Interviewer: The target is the galactitol-specific IIB component of the PTS system from Lactobacillales.

Target sequence: MKTLMIVCGSGIATSTLAEGKIKSYLEDKGLASQVKMMKGNIAEQVNHVDDYDAFVSTTIVPENIRDHVISGVPLLTGVNQDKVFEQIVEKLDLK

Starting minibinder sequence: SGLSGDAEAILAKLKKAVKETKKYLPKVDAEDIAVAVVRAFDESGDPDIPPEELVKRALKALQ

The two are predicted to dock like this:
């Protein structure tokens, strides 16, 4: 079982929207049973990035963790979203 | 707080706002526009924010 954390800033919707897009993708690929999806707030999770197998954010993150975080923004806008799905599958090592 | 309408309506609004903002800023990468639009949506705290307002805020941020 692989863990995927999805965070947003102070807003209420964008992590839920990103979660929905990722869940639909994983279900369509038959991979959903391998992934435990979790949602959180960036303020609570910023020091816990390494606790998860993958970390996705729909908001700006501090520069020191940016290389360890996948941007979820493409999932919300459709701009280059396939790249994000590829990053998630690779990071989680899904087969 | 709570969302009015379904997730598909919100996603369509974000996509529309990105597309409209691109018309005003054709030389700005679509990825940078997408970041500005999503940030404006998130900071608004209003899931019913009109897409035209998202466009205005994104343009202001990208100047």
């Amino acid at each position: 079982m692989k863990t995927l954390m999805i965070v947003c800033g102070s807003g209420i919707a964008t992590s839920t929207l990103a979660e929905g897009k990722i869940k639909s993708y994983l279900e369509d690929k038959g991979l959903a049973s391998q992934v435990k999806m979790m949602k959180g707030n960036i303020a609570e999770q910023v020091n816990h990035v390494d606790d998860y197998d993958a970390f996705v954010s729909t908001t700006i993150v501090p520069e020191n963790i940016r290389d360890h975080v996948i941007s979820g923004v493409p999932l919300l806008t459709g701009v280059n979203q396939d790249k994000v799905f590829e990053q998630i599958v690779e990071k989680l090592d899904l087969k | 707080s709570g969302l009015s309408g379904d997730a598909e309506a919100i996603l369509a609004k974000l996509k529309k706002a990105v597309k409209e903002t691109k018309k005003y800023l054709p030389k700005v990468d679509a990825e940078d526009i997408a970041v500005a639009v999503v940030r404006a949506f998130d900071e608004s705290g209003d899931p019913d924010i009109p897409p035209e307002e998202l466009v205005k805020r994104a343009l202001k941020a990208l100047q």

All structures and binding outcomes here are computed predictions, not measurements.

Does G2L in the binder help or hurt?

Designer: Neither, by prediction. G2 sits in the binder's opening loop with no steady hold on the target, whereas leucine rests against target L17. That added hydrophobic contact brings no clear benefit, so the starting design remains the baseline.

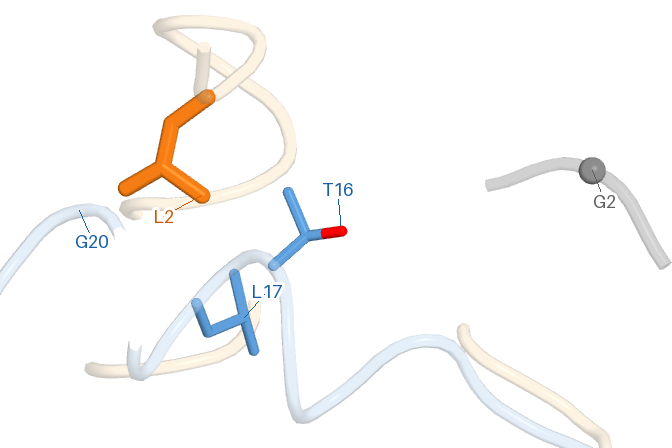
G2L near target T16, L17 and G20, with the old binder laid onto the new pose; the old side chain is gray, the new one orange and target residues blue. In every panel, a dashed line is a polar contact in that particular model; the description keeps to bonds found in a majority of the models.

Interviewer: Could A34Y give the binder a tighter hold on the target?

Designer: No, a far looser hold is predicted. A34, in the binder's second helix, lies against target T77, and with tyrosine there the complex cannot be modelled with confidence. The ring is probably too large for the space.

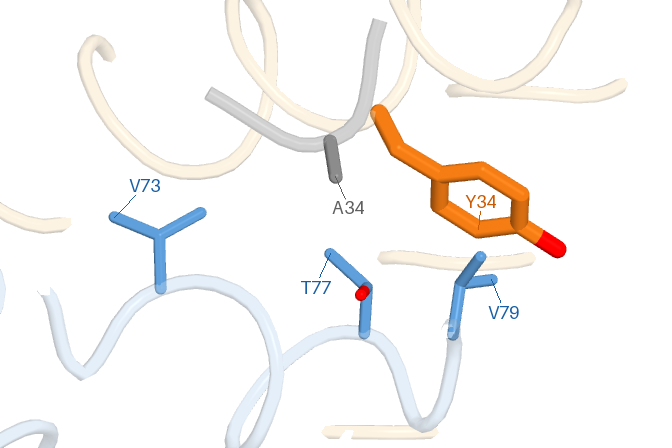
A34Y beside target V73, T77 and V79.

Interviewer: Hypothetically, would L14A make binding worse or better?

Designer: Far worse, in the prediction. L14, in the binder's first helix, only grazes target L76, yet the alanine variant has no reliable placement. So light a contact hardly explains the loss; the leucine may support the packing of the binder's own helices.

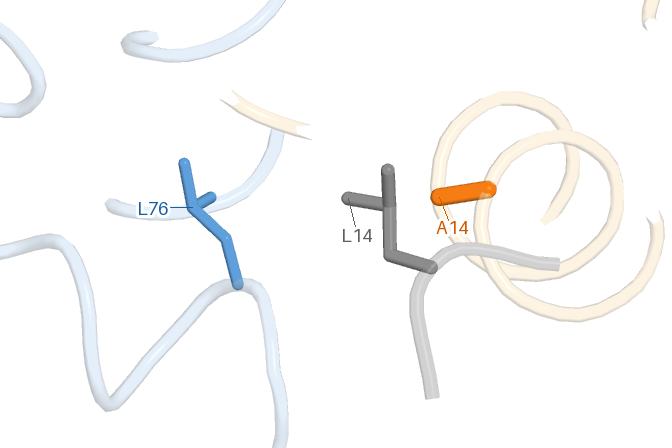
L14A beside target L76.

Interviewer: Rate L14S with V18A as positive, negative or null for affinity.

Designer: Negative, most likely, as modelled. On the binder's first helix, L14 brushes target L76 and V18 sits against target T77. With both shortened, the binding geometry becomes uncertain. Lost hydrophobic bulk is a plausible cause, though the two effects cannot be separated.

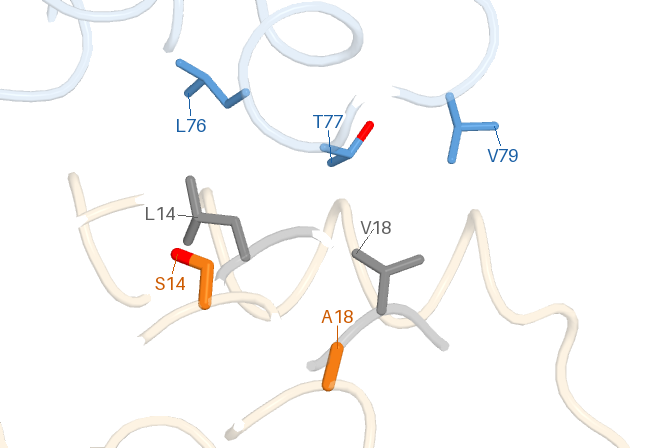
L14S and V18A near target L76, T77 and V79.

Interviewer: Does L3Y with K15E help or hurt?

Designer: Neither, as computed. Tyrosine gives the binder's opening loop new contacts with target T16 and L17. Glutamate removes the like-charge pairing of binder K15 with target K21, but keeps little of the lysine's contact with target T77. Elsewhere, binder L14 settles onto target L76, while binder R39 leaves target I60. Gains and losses may cancel, and neither substitution is kept.

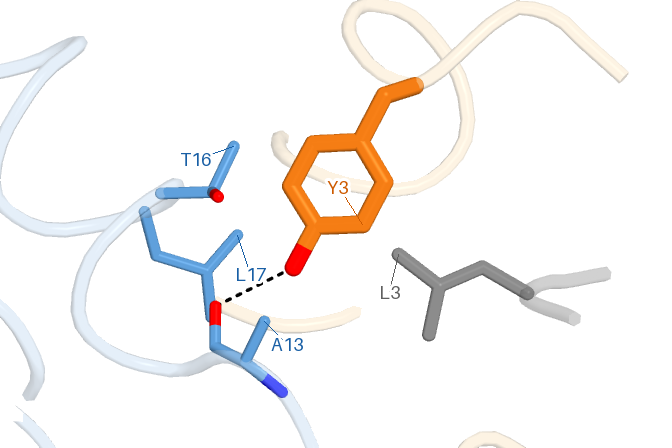
L3Y near target A13, T16 and L17, with the old binder laid onto the new pose.

Interviewer: Could A34Y with D42Q tighten the hold?

Designer: No, the expected hold is much looser. In the binder's second helix, A34 meets target T77, and D42 skims the target's G9 to I12 loop, T14 and T59. The variant has no dependable pose. A34Y alone already does comparable damage, so this says little about glutamine.

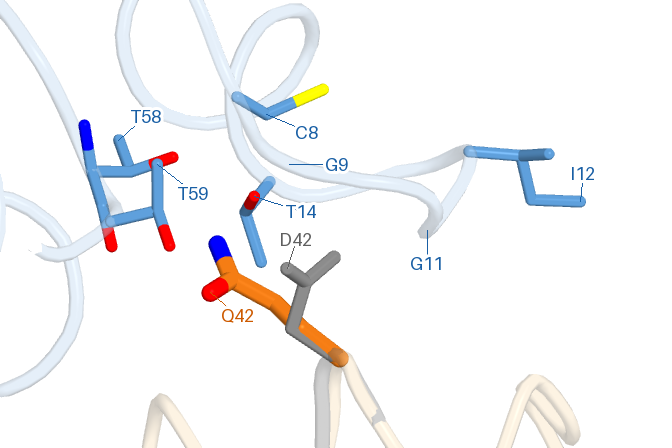
D42Q near target G9, G11, I12 and T14, with the variant laid onto the earlier pose.

Interviewer: Would A7L with A34T make binding worse or better?

Designer: Worse, by prediction. Binder A7, in the first helix, lightly touches target L17, and binder A34 lies against target T77. Where the larger replacements sit is uncertain. Either could crowd the interface, and neither can take the blame alone.

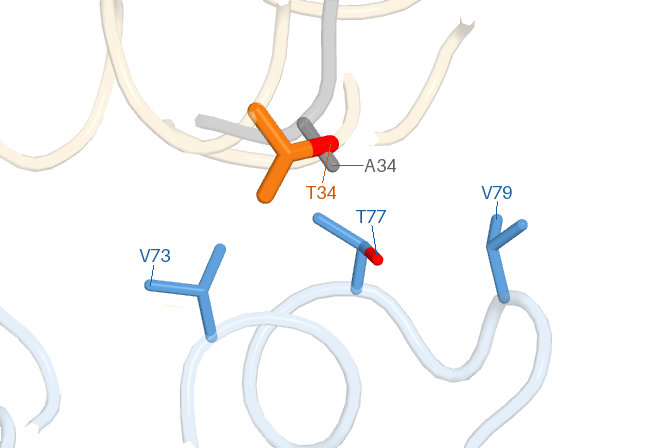
A34T beside target V73, T77 and V79.

Interviewer: How would you rate L14K with V38A for affinity?

Designer: Strongly negative, in the model. Binder V38, on the second helix, normally nestles against target V73 and L76, with binder L14 at the edge of that patch. No convincing complex emerges for the variant. Shrinking one hydrophobic side chain and putting a charge in place of the other probably disrupts this nonpolar region.

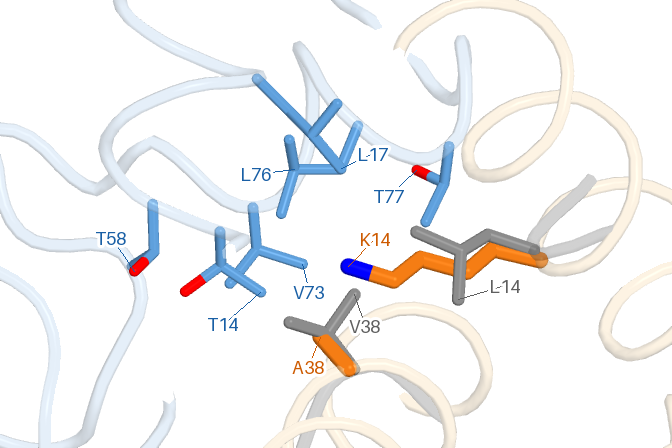
L14K and V38A near target L17, V73 and L76, with the variant laid onto the earlier pose.

Interviewer: Does A34S with G45Y help or hurt?

Designer: It helps, according to the prediction. Serine keeps alanine's packing against target T77 and adds a hydrogen bond to it, with little extra bulk. Binder loop position 45, previously without a steady contact, now lays a tyrosine against target S10 and G11 and hydrogen-bonds to S10. Either could contribute, and both enter the baseline.

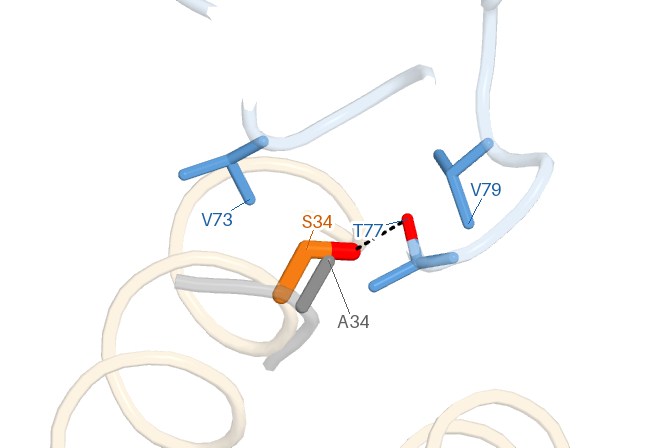
A34S beside target V73, T77 and V79.

Interviewer: Could Y45V give a tighter hold?

Designer: No, the predicted hold stays similar. Valine loses the bond to target S10 and only grazes G11, while binder F41 and P47 come away from target I12. However, binder D42 gains hydrogen bonds to target T14 and the G9 backbone, which may compensate. Tyrosine appears dispensable, although it stays in the baseline.

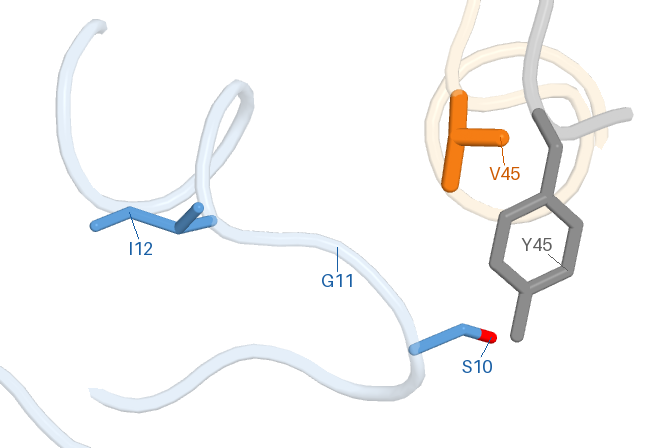
Y45V beside target S10, G11 and I12.

Interviewer: Would K15R with D42Y leave the binder worse or better?

Designer: Far worse, as modelled. In the baseline, binder K15 lies against target T77 and near target K21, while binder D42 touches target G11 and hydrogen-bonds to the I12 backbone. The variant cannot be placed reliably. Arginine preserves the like-charge pairing and tyrosine may overcrowd the target loop, but neither effect is isolated.

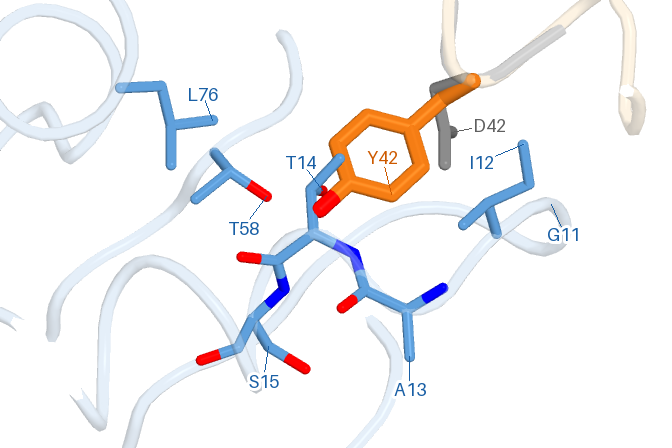
D42Y near target G11, I12, T14 and T58, with the variant laid onto the earlier pose.

Interviewer: Is D42N positive, negative or null for affinity?

Designer: Positive, most likely, on the computed outcome. Aspartate hydrogen-bonds to the backbone of target I12; asparagine bonds to the backbone of both G11 and I12, and a bond between main chains forms at I12. Its amide can donate as well as accept hydrogen bonds, which may suit this loop. Binder L3 also gains contact with target K21. D42N is carried forward.

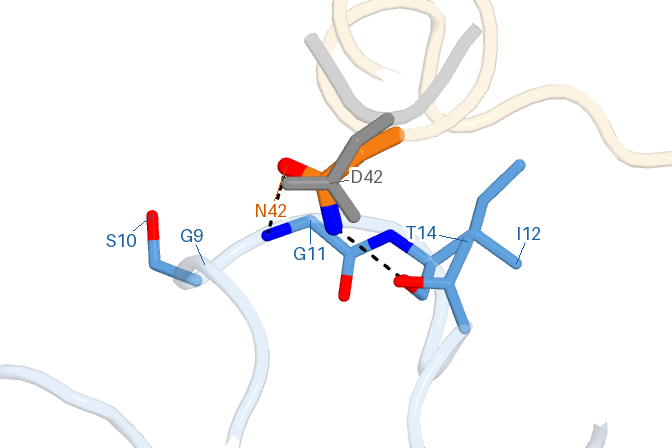
D42N beside target G9, S10, G11, I12 and T14.

Interviewer: Does S34A help or hurt?

Designer: It hurts predicted binding greatly. Alanine still sits against target T77 but cannot make serine's hydrogen bond, and binder A30 loses its contact with target V79. This isolates position 34 and suggests that its hydroxyl helps seat the second helix. Serine stays.

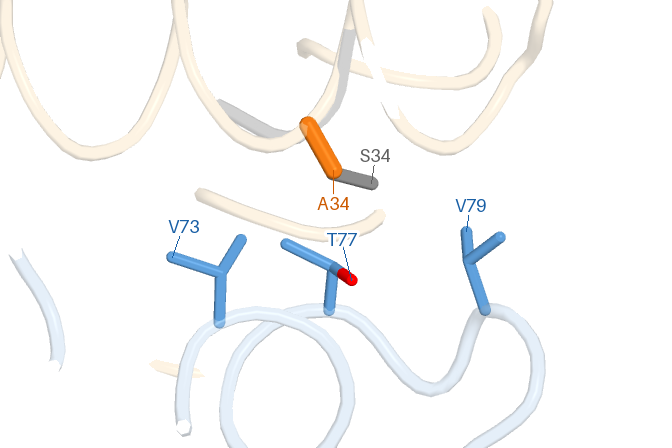
S34A beside target V73, T77 and V79.

Interviewer: Could N42E tighten the binder's hold?

Designer: Yes, a tighter hold is predicted. Glutamate gives up asparagine's side-chain bonds to the target loop but keeps the main-chain bond with I12. It now hydrogen-bonds to target T14 and T58 and rests against T14. Since the negative charge is back, aspartate's limitation was probably reach or geometry more than charge. E42 joins the baseline.

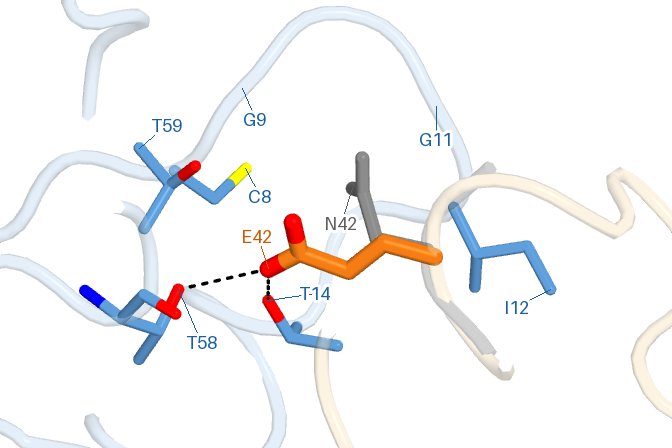
N42E near target G11, I12, T14 and T58.

Interviewer: Hypothetically, would A30Y with F41L be worse or better?

Designer: Worse, in the prediction. Both sit in the binder's second helix. Tyrosine meets target V79 as alanine does, but where phenylalanine spans target I12 and T14, leucine reaches only I12. Binder I10, L14 and Y45 gain contacts with target L17, L76 and the G11 backbone, respectively, without making up the difference. Losing the broad ring at 41 may be responsible, though A30Y cannot be excluded.

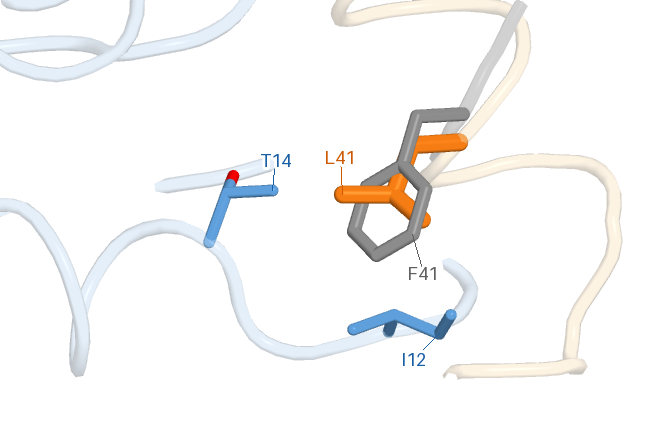
F41L beside target I12 and T14.

Interviewer: With E42 in the binder, how do you rate S34A for affinity?

Designer: Negative, as computed, though less severely than before. Again the packing against target T77 survives while the hydrogen bond disappears. The hydroxyl seems to matter with either asparagine or glutamate at binder position 42, so serine is retained.

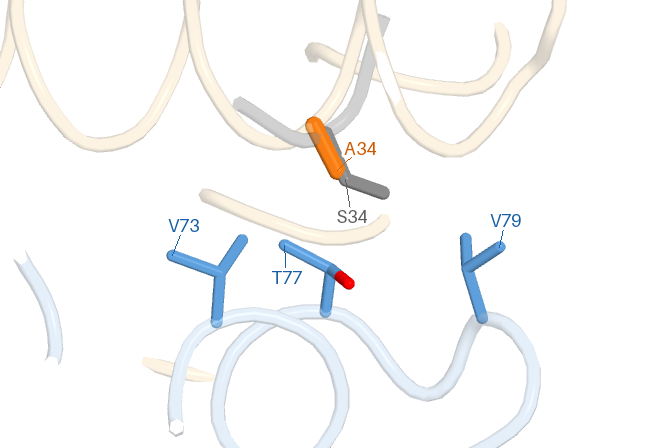
S34A with target V73, T77 and V79.

Interviewer: Does G2P help or hurt?

Designer: Neither is expected. In this baseline, the backbone of binder G2 hydrogen-bonds to target S24, whereas proline makes no lasting contact. A bond so near the chain's end may be too mobile to contribute much. Glycine stays.

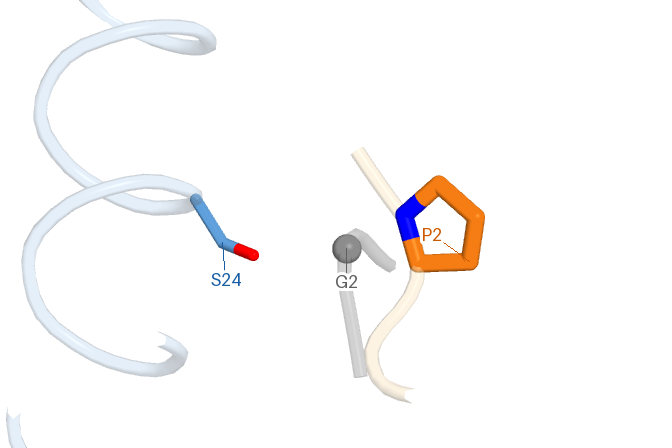
G2P near target S24.

Interviewer: Could A30L give a tighter hold?

Designer: No, the modelled hold is about the same. Alanine and leucine both lie against target V79, and the longer side chain finds no new partner. There seems to be room here but little reward for filling it, so the baseline is unchanged.

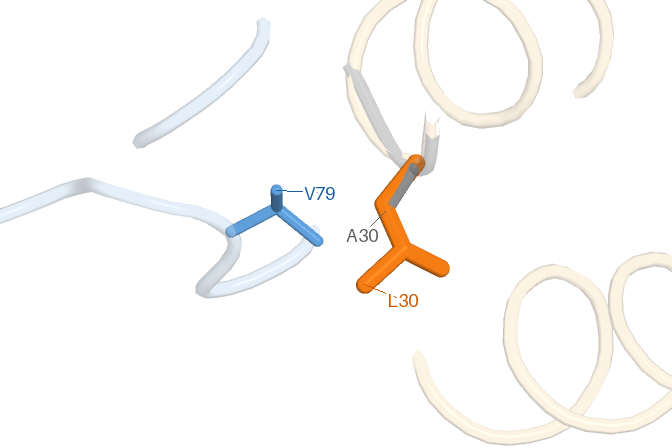
A30L beside target V79.

Interviewer: Would S34V make binding worse or better?

Designer: Far worse, by prediction. Serine fits against target T77 and hydrogen-bonds to it, while valine leaves the binder without a trustworthy placement. Valine lacks the hydroxyl and branches close to the backbone. Crowding would also fit the tyrosine result and, less certainly, the paired threonine variant.

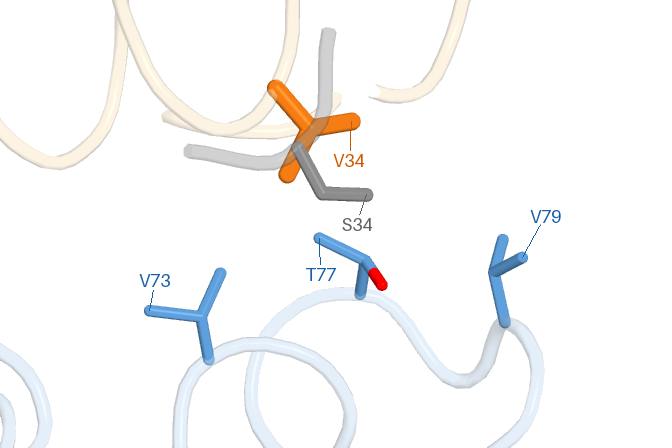
S34V beside target V73, T77 and V79.

Interviewer: Which design ranks best overall?

Designer: The one carrying A34S, D42E and G45Y, which is predicted to bind far better than the start, with a confidently modelled interface.

Its sequence is: SGLSGDAEAILAKLKKAVKETKKYLPKVDAEDISVAVVRAFEESYDPDIPPEELVKRALKALQ

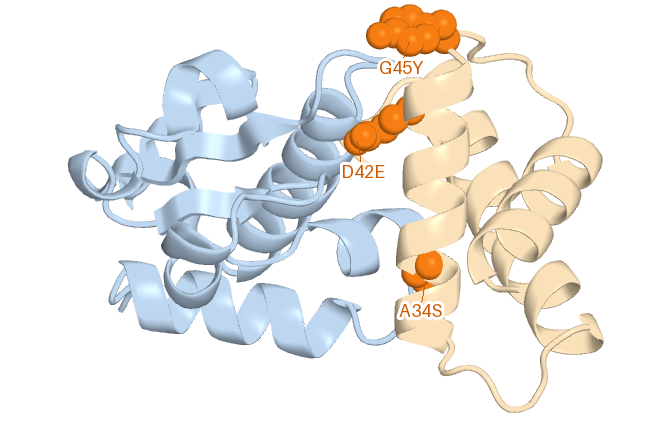
The whole final complex, with the target pale blue, the binder pale orange and side chains that differ from the start as orange spheres.

Interviewer: What does this target want from a binder?

Designer: The predictions favor well-fitted hydrogen bonds on either side of a hydrophobic patch. At binder position 34 they favor serine, small enough to fit against target T77 and able to bond to it. At binder position 42 they favor glutamate, which reaches target T14 and T58, followed by asparagine and then aspartate.

The modelled packing comes from nonpolar side chains: binder L11 against target L17, K21 and L76, binder V18 against target T77, binder V38 against target V73 and L76, and binder F41 across target I12 and T14. Support for these rests on contacts or paired substitutions. Binder L14 is worth keeping despite its light contact, while positions 2, 30 and 45 tolerate the single substitutions tried.

The predictions argue against bulk, branching or loss of the hydroxyl at binder position 34, against stripping hydrophobic side chains from the helices and, more tentatively, against an aromatic ring at 42. An extra contact at the edge of the interface does not by itself improve predicted binding.